Designing a nanobody against a DUF86 domain-containing protein

Target, a DUF86 domain-containing protein: MELVEEHLKELKKYLDVWKKYKKEVKFWDFYENIDVQNMVLHCLFVAIQSAIDVANDIIVMKNLEEPSTYKESFEILRKNKIIPERLAKNLMALAGFRNIIAHLYFRVDTEKAYRVLKAGDRHLEEFFKIVRKFAKK

Starting binder, a 115-residue nanobody: QVQLQESGGGLVQAGGSLRLSCAVSGITVIDSFMYWYRQAPGKQRELVAIIDLSGSADYADSAKGRFTISRDNTKNTVYLQMDNLKPEDTAVYYCNAYGDNGEYWGQGTQVTVSS

Structure prediction before any mutation:
């Protein structure tokens, strides 16, 4: 499958937007303003989904075992020593947060979401740096 | 074992200033989201100020322009500088931390602002 370059590009794009929001968005603006919440949560969702898509592309490229869940995609990369265990644990937690956004949006804990906004981007940055080598020149 | 110990409360005249300290052990303030809450008698506890992992601070409307949250990473301590105090600032002030393993609270320090 030749999609890994497209998904890496999308991951980088939304990771850059995430870093912008991390810098600009303050707690009460996020906590009290649904427009800011929607803007931020959409960015987090797409960035995390793009990372899952990259993980699944690598699984196909390497002919690895097929995942049954999005969290399992990162565990398969860990089992095959493509990413370290600490990073896999953190990415699996982000996949869980993405599922809450996708399926239980009005139950999203805004304080937790703020913490993900401010601290979660470093895990995707580390992932991007490790896996960008799978892109063809 | 995580401990948060507030200090610096007391009685102060309206218009005066106080600096609250929250000494933290068992976790590091640079790796935590640090909060100041307050609770006046008969009222719900309210968030007053936050300093996040990046060192970015934000404030409730009631505190903006008068309160400043800061941290000293070498002392593992968080501060709340409170200026131009008003009688309605009278409350027990609580330090709160959210880190990898959960949420932690201090015991609180009383601030009383007389008119």
């Amino acid at each position: 499958m030749e999609l890994v370059e497209e998904h890496l590009k999308e991951l980088k794009k939304y990771l850059d937007v995430w870093k912008k929001y991390k810098k600009e968005v303050k707690f009460w603006d996020f906590y009290e303003n649904i427009d800011v919440q929607n803007m931020v949560l959409h960015c987090l969702f797409v960035a995390i989904q793009s990372a899952i898509d990259v993980a699944n592309d690598i699984i196909v490229m390497k002919n690895l075992e097929e995942p049954s869940t999005y969290k399992e995609s990162f565990e398969i990369l860990r089992k095959n020593k493509i990413i370290p265990e600490r990073l896999a644990k953190n990415l699996m937690a982000l996949a869980g947060f993405r599922n809450i956004i996708a399926h239980l949006y009005f139950r999203v804990d805004t304080e937790k979401a703020y913490r993900v906004l401010k601290a979660g981007d470093r895990h995707l940055e580390e992932f991007f740096k490790i896996v960008r080598k799978f892109a063809k020149k | 074992q995580v401990q948060l110990q507030e200090s610096g409360g007391g009685l102060v005249q309206a218009g005066g200033s106080l600096r609250l300290s929250c000494a933290v052990s068992g976790i590091t303030v640079i790796d935590s989201f640090m909060y100041w809450y307050r609770q006046a008698p008969g009222k719900q506890r309210e968030l007053v100020a936050i300093i996040d992992l990046s060192g970015s601070a934000d404030y409730a409307d009631s505190a903006k322009g008068r309160f400043t949250i800061s941290r000293d990473n070498t002392k593992n301590t968080v501060y709340l500088q409170m200026d131009n105090l008003k009688p309605e600032d009278t409350a027990v002030y609580y330090c709160n931390a959210y880190g990898d393993n959960g949420e932690y609270w201090g015991q609180g320090t009383q601030v009383t602002v007389s008119s």

Numbering is sequential along each chain and follows no antibody scheme. All structures and binding effects here are computed estimates, untested by experiment.

The site has two mostly helical patches. At one, binder L47, D58 and A60 gather around target F27 and W28, while binder A57 makes a backbone hydrogen bond with target K26. At the other, binder F33, Y35, D52, L53 and Y98 face target Y114, R115, K118 and A119. Binder I50 reaches both. Each variant is built on the baseline, the best design so far, and compared with it.

1. D52N+Y59S likely makes the nanobody a much looser binder than the starting baseline, which stays. Binder D52, in CDR2, forms a salt bridge with target K118 and a hydrogen bond with target Y114, whereas binder Y59 only grazes target W28. The variant has no reliably modelled pose. Asparagine keeps aspartate's shape without its charge, so a lost ion pair is a plausible cause, though the two substitutions are not separated.

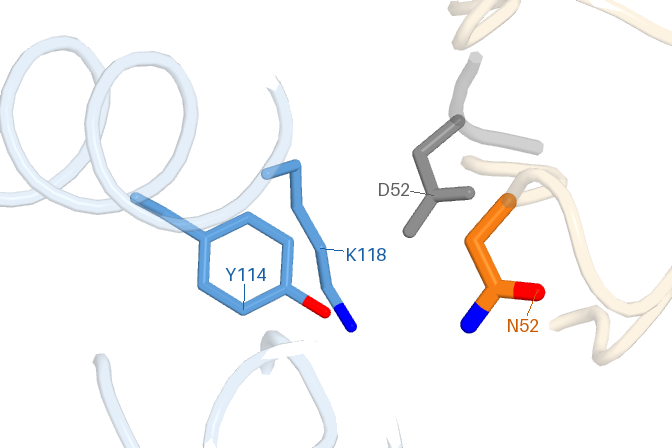
Binder D52N with target Y114 and K118, showing the old side chain in gray, the new one in orange and target residues in blue. These views use one predicted model apiece and draw its polar contacts as dashes; a bond that most other predictions lack is treated as absent in the text.

2. D52T+S56D is likely very detrimental to binding relative to the baseline. Binder S56, also in CDR2, has no consistent target contact, and the variant cannot be placed with confidence. Threonine is neutral and branched, so it may be a poor replacement for the carboxylate facing target K118. Neither substitution is kept.

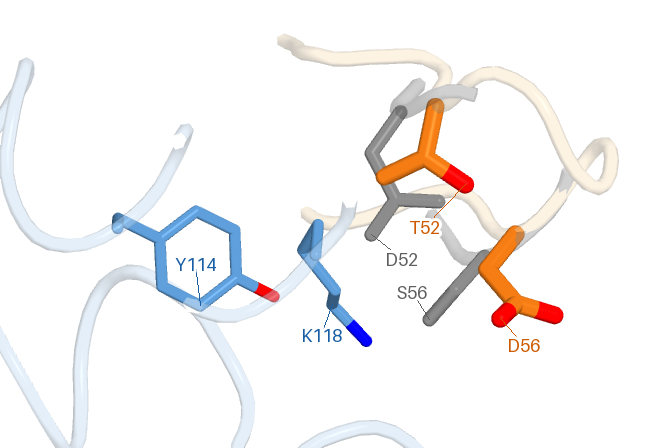
Binder D52T+S56D with target Y114 and K118.

3. The thing to know about S56D+Y98H is that it is predicted to strengthen the interaction. Binder D56 now brushes target K118. In CDR3, H98 rests against target R115 as the tyrosine does, and adds a hydrogen bond to it. Either that bond or the extra negative charge near a lysine could help. Both substitutions enter the baseline.

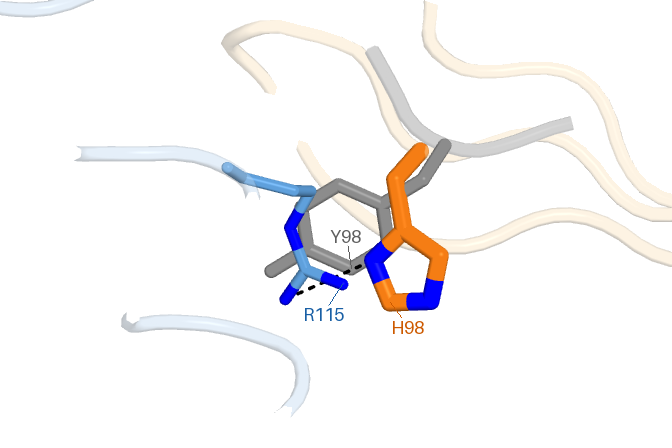
Binder Y98H with target R115.

4. D52F+H98Y is expected to give a far looser binder than the new baseline. It removes the acid paired with target K118 and the histidine bonded to target R115, and no dependable pose emerges. Since the starting design accommodates Y98, suspicion falls mainly on F52.

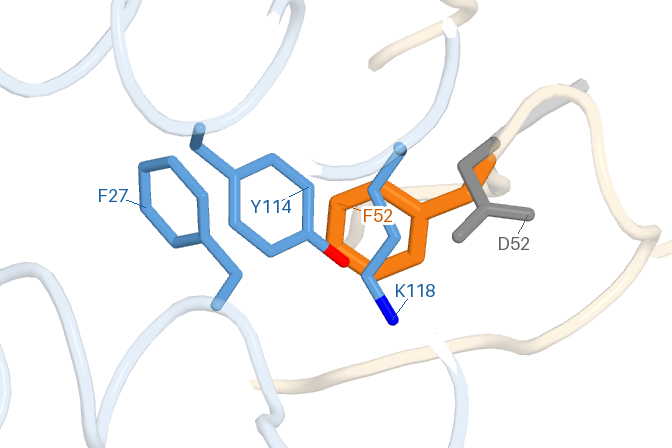
Binder D52F with target F27, Y114 and K118.

5. F33W+Y35S is predicted to be highly detrimental to binding. In the baseline's CDR1, F33 lies across target Y114, R115, K118 and A119, and Y35 hydrogen-bonds to target R115. Tryptophan may be too bulky for that surface and serine too short for that bond, but the variant's pose is too uncertain to tell. The baseline stands.

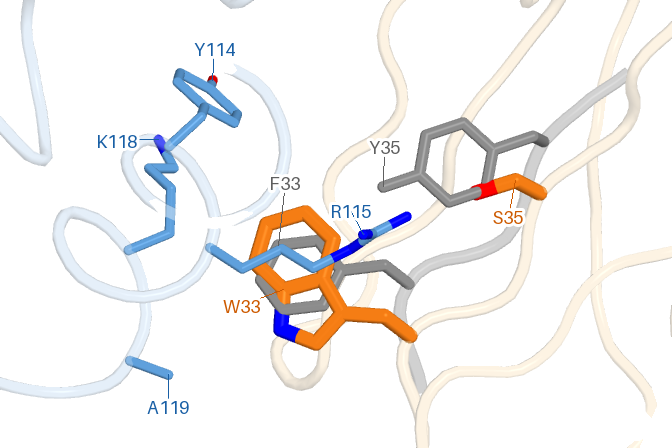
Binder F33W+Y35S with target Y114, R115, K118 and A119.

6. D52F on its own greatly weakens the predicted interaction. A phenyl ring cannot replace the salt bridge to target K118, and the binder has no convincing pose. This isolates position 52: the substitution is damaging even with H98 present, presumably through lost charge, added bulk or both.

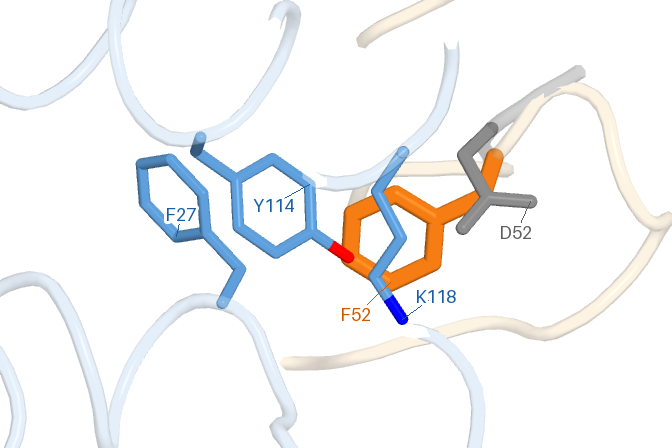
Binder D52F beside target F27, Y114 and K118.

7. F33V+L53M likely makes a much looser binder than the baseline. The broad contact of binder F33 shrinks to a slight touch of V33 on target R115, and binder Y35 loses its hydrogen bond to that arginine. In CDR2, M53 meets target K118 and A119, where leucine meets only A119. The small valine probably leaves too much surface uncovered, although methionine's effect is not isolated.

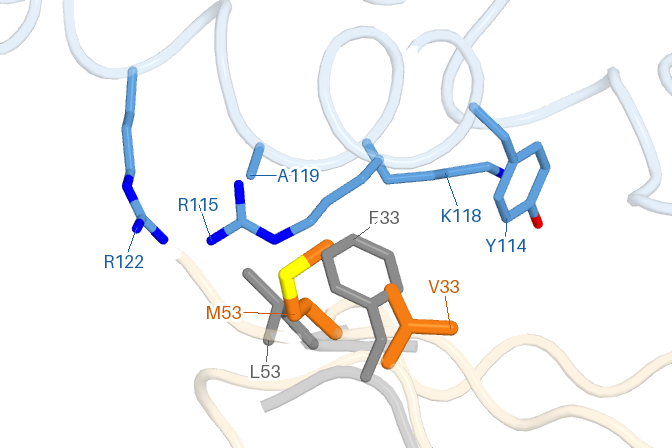
Binder F33V+L53M with target Y114, R115, K118, A119 and R122.

8. D58R is expected to be very harmful to binding. Binder D58, in CDR2, sits against target K26, F27 and W28 and hydrogen-bonds to the backbone of the last two. A carboxylate suits exposed backbone NH groups, whereas arginine is a long, positive donor. That mismatch may explain why the variant has no trustworthy pose.

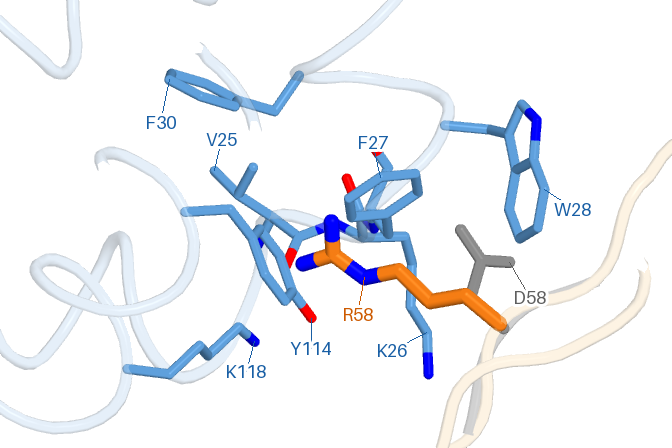
Binder D58R with target residues including K26, F27 and W28.

9. D58Y sharply weakens the modelled interaction, again leaving the pose unresolved. Tyrosine is neutral, so charge reversal cannot explain both results at this position. More plausibly, the backbone of target F27 and W28 needs a compact hydrogen-bond acceptor. The baseline keeps D58.

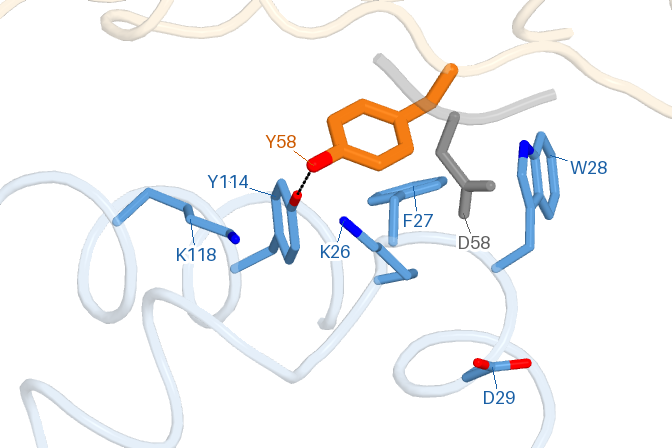
Binder D58Y with target residues including K26, F27, W28 and D29.

10. I30R+Y59V is predicted to make a tighter binder than the baseline. Binder position 30, in CDR1, has no persistent target contact before or after, and position 59 still only skims target W28, so their own contacts do not explain the gain. Elsewhere, binder Y37 gains a hydrogen bond to target E111 and binder D56 a salt bridge to target K118, while binder D61 approaches the like-charged target E32. A small shift in seating may be responsible. Both substitutions are carried forward.

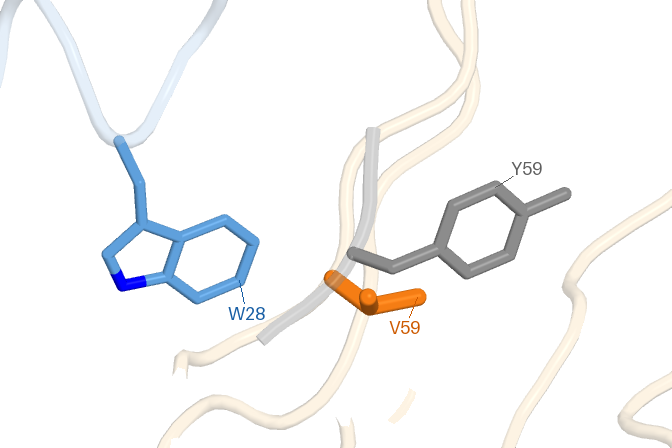
Binder Y59V with target W28.

11. V59Y+H98D is likely very detrimental to binding relative to this baseline. Position 59 keeps its faint contact with target W28, and D98 replaces histidine's packing on target R115 with a salt bridge. However, binder Y35 loses its hydrogen bond to R115, and binder D52 loses its hydrogen bond to target Y114 and its packing on target K118. The new ion pair apparently cannot offset those losses.

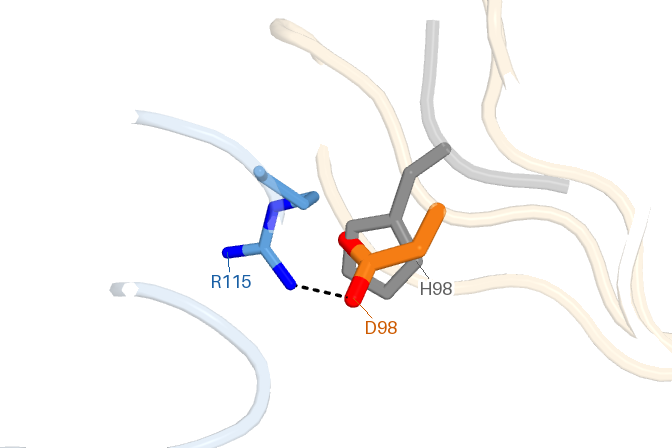
Binder H98D with target R115.

12. The point about F33E+H98F is that it greatly weakens the computed interaction. Both original residues lean on target R115, and the variant yields no credible pose. Glutamate might seem suited to target R115 and K118, but, like valine, it lacks the flat ring that covers them. F98 may share the responsibility, and neither substitution is kept.

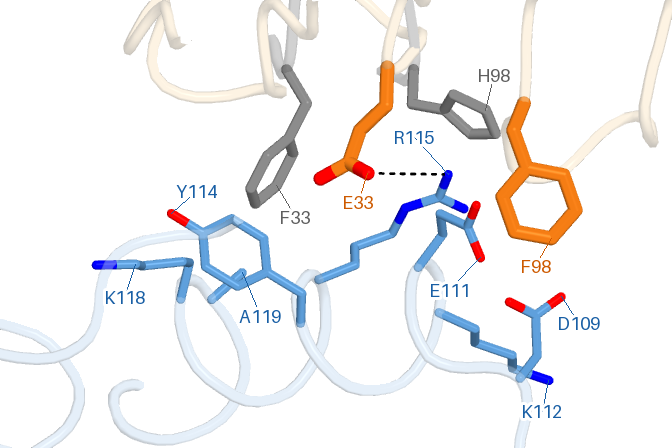
Binder F33E+H98F with target residues including E111, Y114, R115 and K118.

13. D52F+V59Y is expected to make a far looser binder than the baseline. The carboxylate that engages target Y114 and K118 is gone, and the binder's placement becomes uncertain. Restoring Y59 near target W28 could contribute, but variant 6 suggests that F52 is enough.

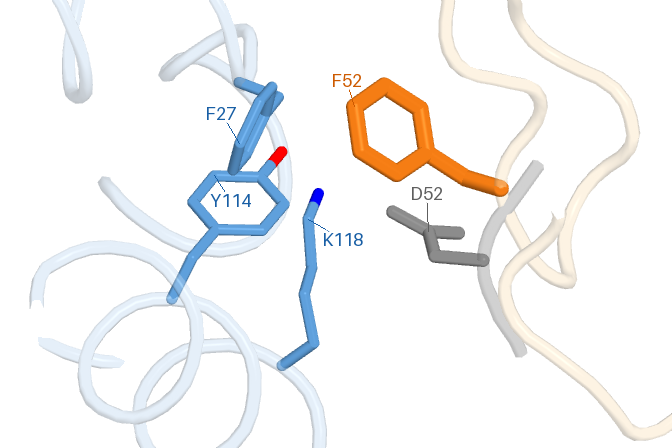
Binder D52F near target F27, Y114 and K118.

14. S54N is predicted to be beneficial for binding. In CDR2, binder S54 only grazes target K22, whereas the longer asparagine hydrogen-bonds to the backbone of target K118. The bond between binder Y37 and target E111 disappears, so the new contact seems to outweigh it. N54 joins the baseline.

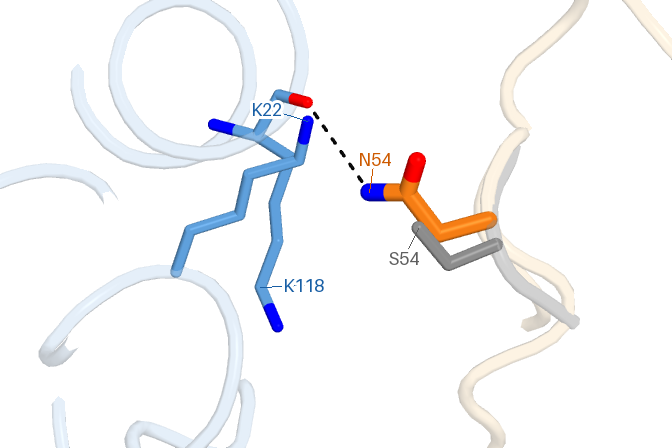
Binder S54N with target K22 and K118.

15. N54S+D56E markedly weakens the predicted interaction. Binder E56 forms salt bridges with target K26 and K118, where D56 reaches only K118, and binder Y37 regains its bond to target E111. Yet S54 gives up the backbone hydrogen bond, and binder D52 no longer packs against K118. Close fit around this lysine may matter more than an extra ion pair, though the two substitutions act together.

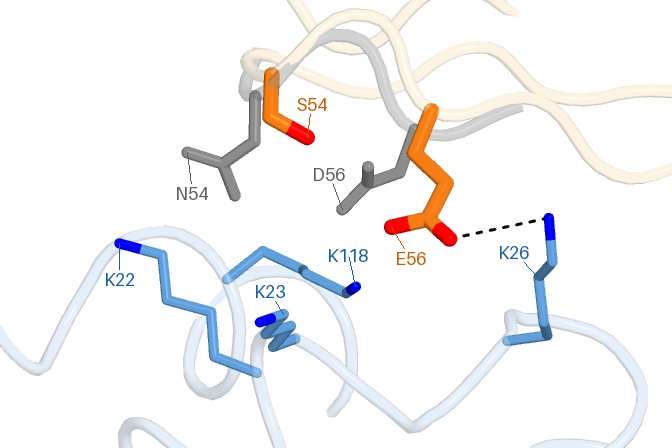
Binder N54S+D56E with target K22, K23, K26 and K118.

The best design is variant 14, which carries I30R+S54N+S56D+Y59V+Y98H. It is predicted to bind far better than the start, and its interface is modelled with confidence.

Its sequence: QVQLQESGGGLVQAGGSLRLSCAVSGITVRDSFMYWYRQAPGKQRELVAIIDLNGDADVADSAKGRFTISRDNTKNTVYLQMDNLKPEDTAVYYCNAHGDNGEYWGQGTQVTVSS

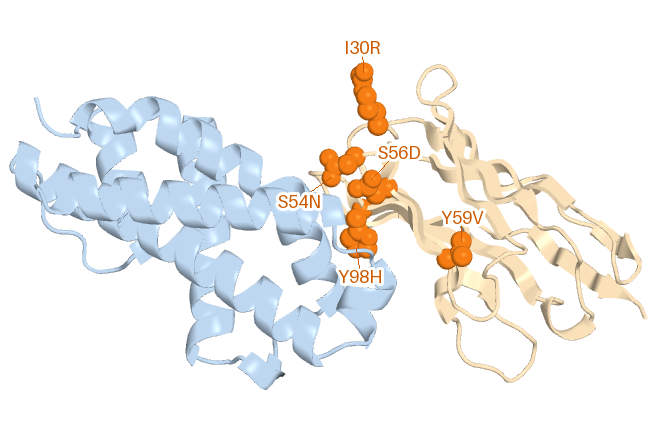
The whole final complex, with the target pale blue, the binder pale orange and side chains that differ from the start as orange spheres.

The predictions favor a binder that surrounds target K118 with short polar side chains: D52 and D56 for its charge and N54 for its backbone. They favor a phenyl ring at binder position 33 across target Y114, R115, K118 and A119, with binder Y35 and H98 beside R115. At the other patch, they favor a compact acceptor, D58, against the backbone of target F27 and W28, with nonpolar binder L47, I50 and A60 packed around those aromatics. Binder R30 and V59 arrive together and have no clear direct role.

The predictions argue against large residues at positions 52 and 58, and every variant that neutralizes D52 or replaces F33 fares much worse. They also discourage adding salt bridges at the expense of existing packing and hydrogen bonds.